# Substitutions in a nanobody designed against AmmeMemoRadiSam system protein A

The target is bacterial AmmeMemoRadiSam system protein A.

Target sequence: MKTFSVSEATGRQLIALARETVTALVKGLPPPEPGSDNPELELAAGAFVTLKRKGRLRGCIGNFEATVPIGRMVRDMAEAAAFEDPRFPQVSEPELAGLHFEISILSPRFPITPDEVVVGTHGLYITRGVRRGVLLPQVPLEWGWDRLTYLDELCLKAGLPEGSWQLADTKLEAFTAQVIEE

Starting nanobody, numbered sequentially along the chain: QVQLVESGGGLVQAGGSLRLSCTASGRTSFIDVVAWFRQAPGKERDRVSAITIKDGRTWYHDSVKGRFTISRDNAKNTVYLQMNSLKPEDTAVYYCAAYDDFGGGMRLSAAYWGQGTQVTVSS

Modelled complex:
Amino acid sequence: MKTFSVSEATGRQLIALARETVTALVKGLPPPEPGSDNPELELAAGAFVTLKRKGRLRGCIGNFEATVPIGRMVRDMAEAAAFEDPRFPQVSEPELAGLHFEISILSPRFPITPDEVVVGTHGLYITRGVRRGVLLPQVPLEWGWDRLTYLDELCLKAGLPEGSWQLADTKLEAFTAQVIEE
Amino acid sequence: QVQLVESGGGLVQAGGSLRLSCTASGRTSFIDVVAWFRQAPGKERDRVSAITIKDGRTWYHDSVKGRFTISRDNAKNTVYLQMNSLKPEDTAVYYCAAYDDFGGGMRLSAAYWGQGTQVTVSS
């Protein structure tokens, strides 16, 4: 399967955009527009923006669907991670200096068989009828799940019985994530 | 699948109190945050308060700070919203919502919603 990624330069541009967005909004100013001269920013992709402070999670909001260009996605998710994450208070101006940004850019989904799933590499989507579930690639590592456990837990996430990933009318897709750190 | 059921709504005079409950059933192990939302007629739905299930950290909208208290009882899979010093502008349908964990990340939109419970505050 073809790996989806942006260049290192685009990654730095996205990190700068996320930081500038949060900085502007904390100060009551309009957020910046994404640059218009970089064709990689026009690619539609899902993304998560992660904020860390003192080595700890400070906010992390994202969208799995590639509904808008990545520049707009990152700006919007940076705002959400800083001000709309229900787990944390809104980011304040004194926090800005100690804030660290991370962006996860999601590949397009691609069909995968259960045997091809690699724990720690593949995020997974499962669909059966109207039921759907999704897990990020790091989830099975964090819980210590092997591949079969990961597939069963994905079913449970979707509201499906364990083992449903074996059924003919179940669609299993994977995606990967490019992690960009500040 | 997770189901959320609210209770405790009703009619109360201004200055009074109500306690809302939100009980979760089903596969709750991935629920990271429970939040209360409210929607008055003709208004957008607003987040009122939230609590993290594992460590009990809380968030409050400025309009309710000091009057509302969110709490949890993990043994009962229940989150409460204690609403004190109620004002007519608190009149709304109150919804319980739950957010999933995706490896420390979260969608902005909640994954599960209750049916809502009416709170009416008379002057």

All structures and outcomes here are computed rather than measured, and real binding may differ.

## Arg57Ser and Leu108Arg

Together, Arg57Ser in CDR2 and Leu108Arg in CDR3 are predicted to be highly damaging. In the starting nanobody, Arg57 hydrogen-bonds to the backbone of target Arg87 and rests against Phe88, while Leu108 touches target Glu84. The variant cannot be placed reliably, and the effects of its substitutions cannot be separated.

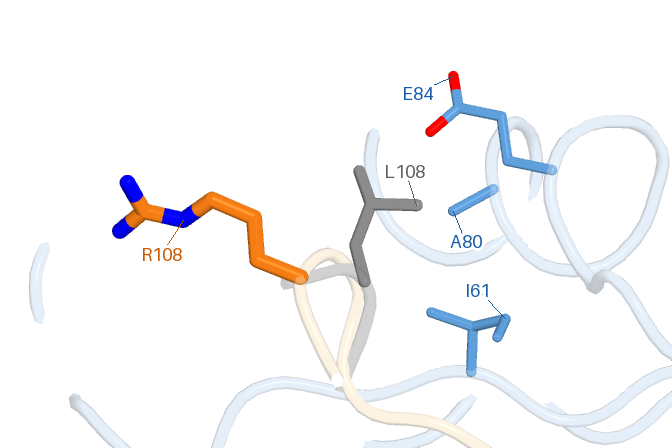
Leu108Arg near target Ile61, Ala80 and Glu84, with the old side chain gray, the new one orange and target residues blue. Each close-up shows one of several predicted models, with close polar atoms joined by dashes; the text goes by what most predictions agree on, which may be fewer bonds.

## Val33Asp

Val33Asp in CDR1 is predicted to be severely damaging. Valine packs against target Pro86 and Arg87, whereas the aspartate variant has no dependable binding geometry. Burying a charge against proline probably costs more than any attraction to the arginine returns.

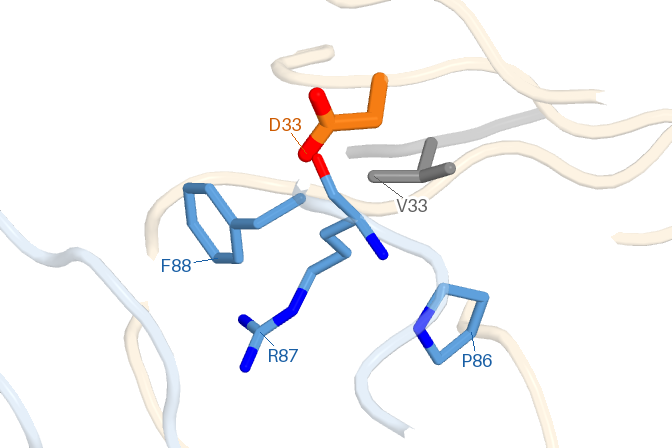
Val33Asp beside target Pro86, Arg87 and Phe88.

## Asp101Ser and Met106Ile

The CDR3 pair Asp101Ser and Met106Ile is predicted to be very damaging. The backbone of Asp101 hydrogen-bonds to target Lys157. Met106 pairs its backbone with target Cys60 and Gly62 and packs against Ile61, Pro86 and Arg87. The variant's placement is uncertain. Isoleucine's branch close to the backbone might disturb that pairing, but either substitution could be responsible.

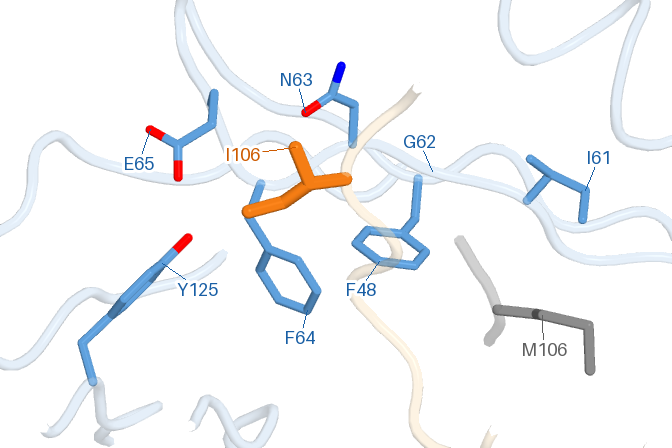
Met106Ile overlaid on the earlier pose, near target Phe48, Ile61, Gly62 and Phe64.

## Phe30Ile

In CDR1, Phe30Ile is predicted to be damaging. Phenylalanine lies against target Trp145 and Lys157, and with isoleucine no reliable complex emerges. A smaller, branched side chain probably cannot replace the flat face of the ring.

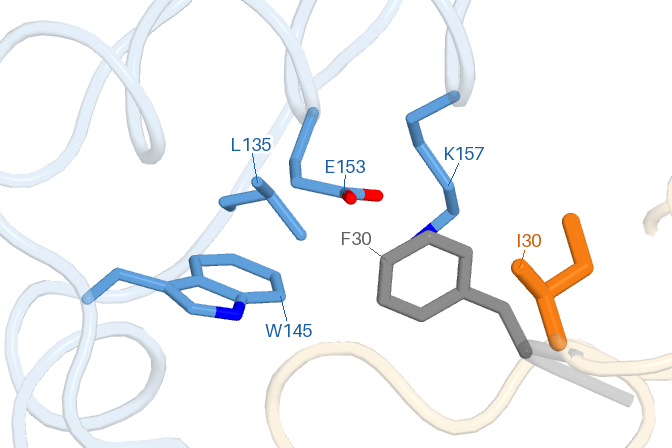
Phe30Ile overlaid on the earlier pose, near target Leu135, Trp145, Glu153 and Lys157.

## Phe30His

Phe30His is predicted to be strongly damaging, again without a trustworthy placement. Histidine keeps a ring but is smaller and more polar. Both substitutions suggest that target Trp145 and the aliphatic stem of Lys157 suit a large, nonpolar aromatic partner. The starting nanobody remains the current lead.

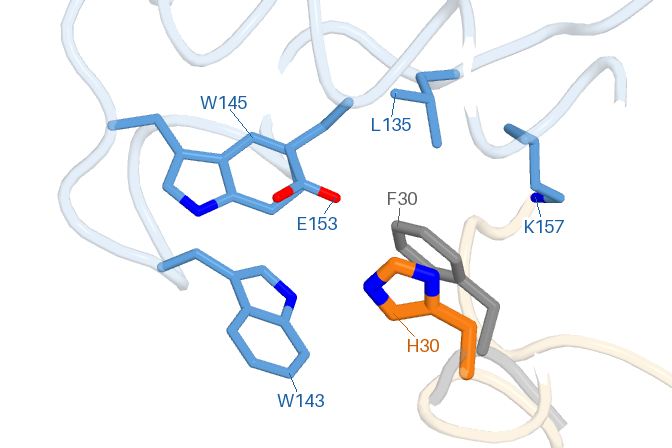
Phe30His overlaid on the earlier pose, near target Trp143, Trp145 and Lys157.

## Met106Leu

Met106Leu in CDR3 is predicted to be advantageous, and this variant becomes the current lead. Leucine keeps methionine's backbone pairing with target Cys60 and Gly62 and its packing on Ile61, Pro86 and Arg87. Elsewhere, the binder's framework Arg47 gains hydrogen bonds to the backbone of target Asp85 and Phe88, binder Trp59 meets target Pro89, and binder Thr52 leaves target Arg87. The less flexible leucine may seat the loop better, although its own contacts do not explain the gain.

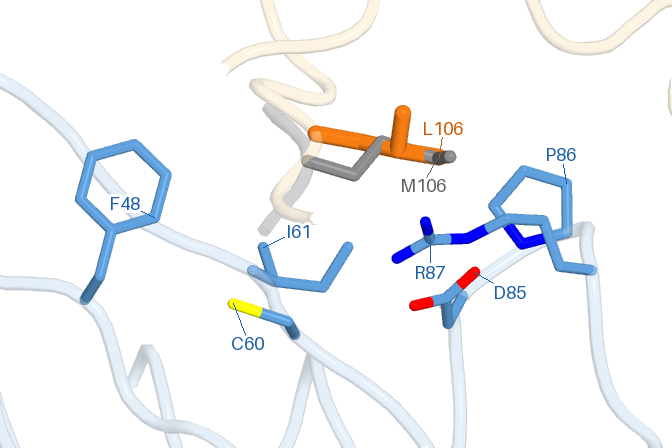
Met106Leu among target Cys60, Ile61, Pro86 and Arg87.

## Tyr99Ser

Tyr99Ser in CDR3 is predicted to be highly damaging. The tyrosine ring packs on target Pro86, a common and favorable pairing. Serine is probably too short to cover the proline, and the variant finds no convincing position.

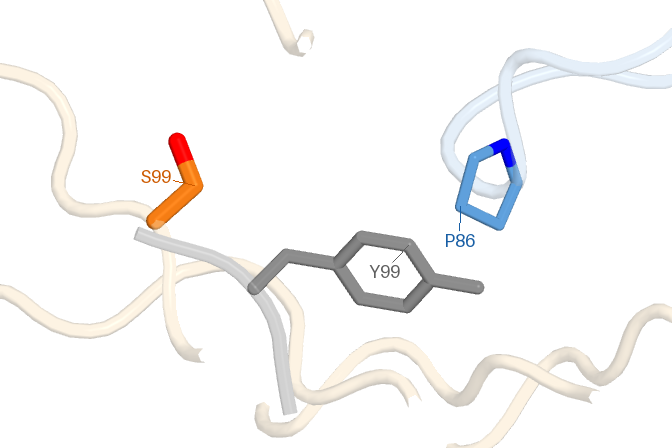
Tyr99Ser beside target Pro86.

## Gly103Pro

Gly103Pro, also in CDR3, is predicted to be severely damaging. In the current lead, glycine only grazes target Gln138, Val139 and Glu142, yet the proline variant cannot be docked with confidence. Proline restricts the backbone and removes its amide hydrogen, so it may distort the loop.

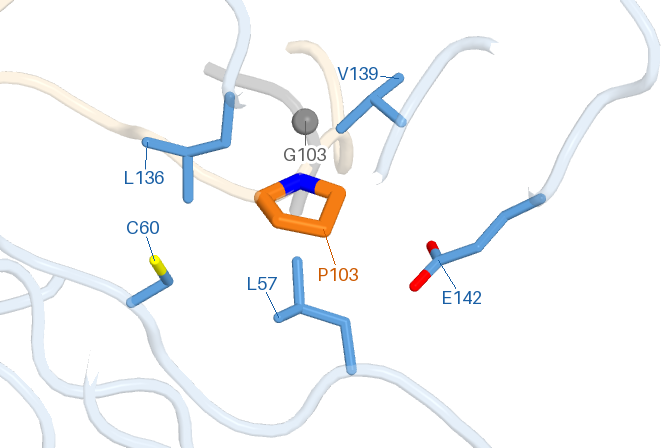
Gly103Pro near target Leu136, Val139 and Glu142.

## Phe102Tyr

Phe102Tyr in CDR3 is predicted to be strongly advantageous and is carried forward with Leu106. In the preceding lead, phenylalanine packs on target Phe48 and Phe64. Tyrosine keeps these partners and also reaches Val134 and Leu136. No hydrogen bond from its hydroxyl is evident, so the gain may reflect a fuller fit to this hydrophobic patch.

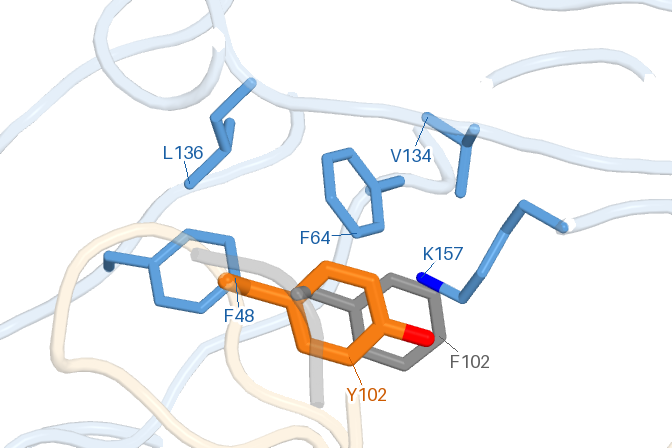
Phe102Tyr among target Phe48, Phe64, Val134 and Leu136.

## Gly104Ala

Though it adds only a methyl group to CDR3, Gly104Ala is predicted to be very damaging. The glycine backbone hydrogen-bonds to target Arg87, and the alanine variant has no well-defined placement. The position may lack room for a side chain or need a backbone conformation that favors glycine.

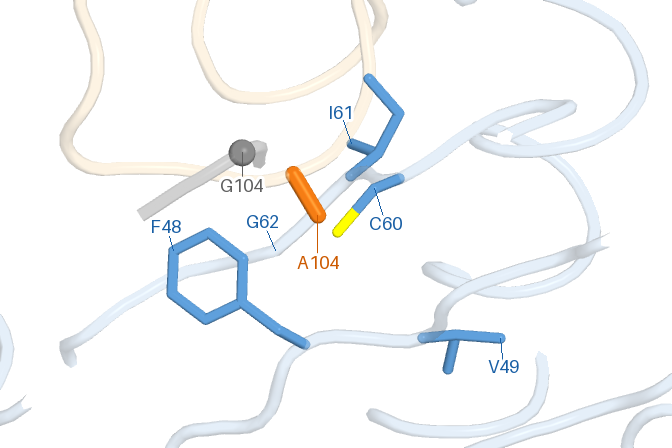
Gly104Ala overlaid on the earlier pose, near target Phe48, Cys60, Ile61 and Gly62.

## Ser109Lys

Ser109Lys in CDR3 is predicted to be damaging. Serine brushes target Asn63, whereas lysine makes no consistent contact with the target. Binder Arg47 also loses its hydrogen bond to the backbone of target Phe88. The longer, charged side chain thus seems to add nothing and may shift the binder slightly.

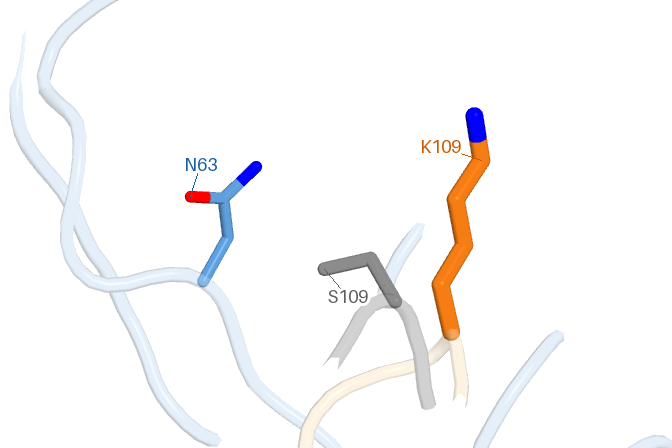
Ser109Lys beside target Asn63.

## Arg57Tyr

Arg57Tyr in CDR2 is predicted to be strongly damaging, leaving the arrangement of the complex uncertain. In the current lead, arginine makes only glancing contact with target Arg87 and Phe88, which does not explain so large an effect. The earlier serine variant also lacked this arginine, but carried a second substitution.

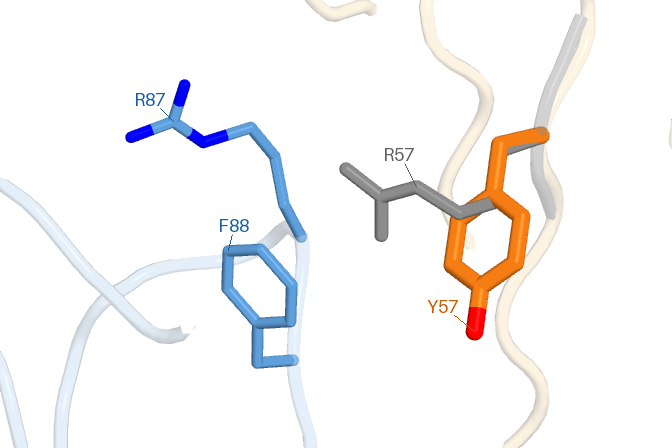
Arg57Tyr overlaid on the earlier pose, beside target Arg87 and Phe88.

## Leu106Arg

Leu106Arg in CDR3 is predicted to be highly damaging. Leucine packs on target Pro86 and Arg87 while its backbone pairs with Cys60 and Gly62. The arginine variant yields no reliable complex, plausibly because it crowds a nonpolar site and brings a positive charge near target Arg87.

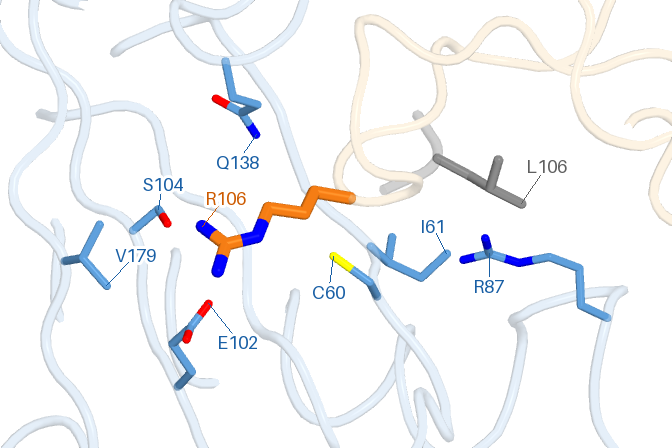
Leu106Arg overlaid on the earlier pose, near target Cys60, Ile61 and Arg87.

## Asp100Glu and Leu108Arg

Combined, Asp100Glu and Leu108Arg in CDR3 are predicted to be advantageous, and both join the current lead. Glu100 still packs on target Lys157 but loses aspartate's salt bridge to it. Leu108 touched target Ile61 and Glu84; Arg108 keeps Ile61, adds Ala80 and forms salt bridges with Glu79 and Glu84. Binder Arg47 trades its hydrogen bond to target Asp85 for one to the backbone of Glu84, and binder Trp59 loses contact with target Phe88.

Matching a positive charge to this acidic helix is a plausible source of the gain, but neither substitution is tested alone. The result does suggest that Arg57Ser contributed to the damage in the first variant, although the background differs.

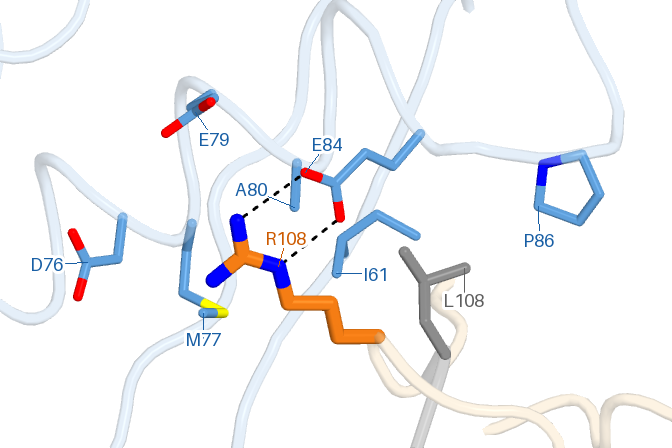
Leu108Arg near target Ile61, Glu79, Ala80 and Glu84.

## Gly103His and Arg108Lys

The CDR3 pair Gly103His and Arg108Lys is predicted to be damaging. Histidine replaces glycine's backbone hydrogen bond to target Gln138 with packing, and hydrogen-bonds to Glu142. Lysine retains target Ala80 and the Glu84 salt bridge but loses Ile61 and Glu79. Binder Arg47 also lets go of the target Glu84 backbone. Lysine may span the glutamates less well than arginine's broad guanidinium group, though histidine could equally be responsible.

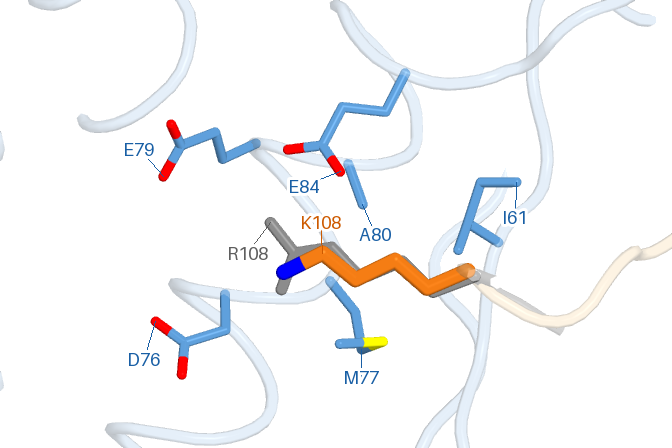
Arg108Lys near target Ile61, Glu79, Ala80 and Glu84.

## Tyr99Phe

Tyr99Phe in CDR3 is predicted to be damaging, so the current lead stands. Both rings pack on target Pro86. Binder Arg47 moves its hydrogen bonding from the backbone of target Glu84 to that of Asp85 and Pro86, and binder Trp59 regains target Phe88. These contacts do not clearly explain why losing the hydroxyl matters.

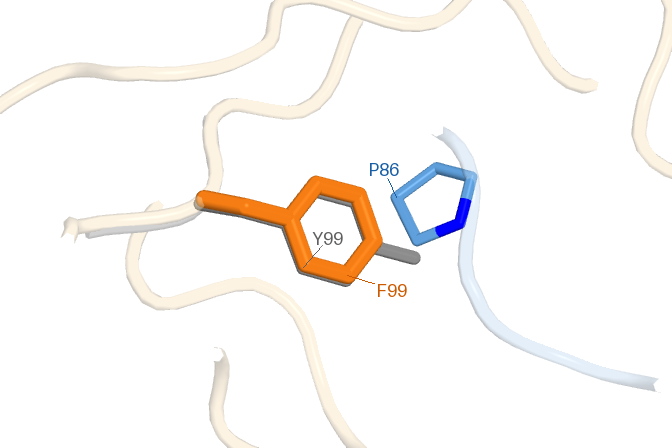
Tyr99Phe beside target Pro86.

## The resulting design and the target's preferences

The best design carries Asp100Glu, Phe102Tyr, Met106Leu and Leu108Arg, all in CDR3. It is predicted to be far better than the starting nanobody, and its interface is modelled with confidence.

Its sequence is: QVQLVESGGGLVQAGGSLRLSCTASGRTSFIDVVAWFRQAPGKERDRVSAITIKDGRTWYHDSVKGRFTISRDNAKNTVYLQMNSLKPEDTAVYYCAAYEDYGGGLRRSAAYWGQGTQVTVSS

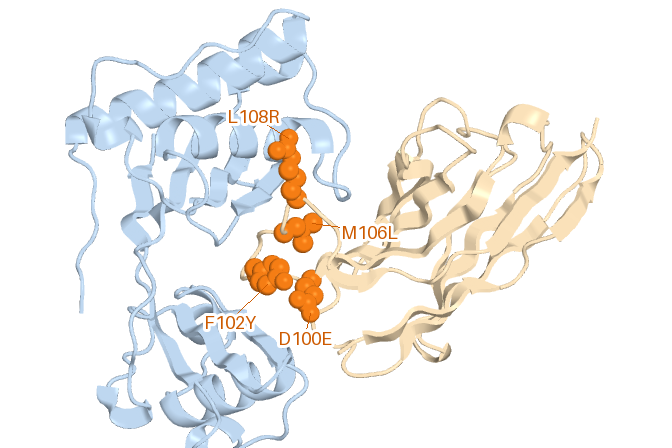
The whole final complex, with the target pale blue, the binder pale orange and the side chains that differ from the start as orange spheres.

The predictions favor a binder that encloses the target's Pro86–Arg87 loop, using nonpolar Val33 and Leu106, aromatic Tyr99 and a salt bridge from Asp32. Binder Arg47 and Arg57 hydrogen-bond to the target backbone nearby, and the backbone of binder residue 106 pairs with the target strand at Cys60 and Gly62. Around this core, they favor tyrosine at binder position 102 for the patch of target Phe48, Phe64, Val134 and Leu136, and phenylalanine at 30 against target Lys157. Arginine at 108 suits target Glu79 and Glu84, though its benefit is seen only alongside binder Glu100.

The predictions argue for keeping binder Gly103 and Gly104, and against aspartate at 33, arginine at 106, lysine at 109, smaller side chains at 30 or 99, and replacing Arg57. The gains come mostly from conservative substitutions that preserve the core contacts.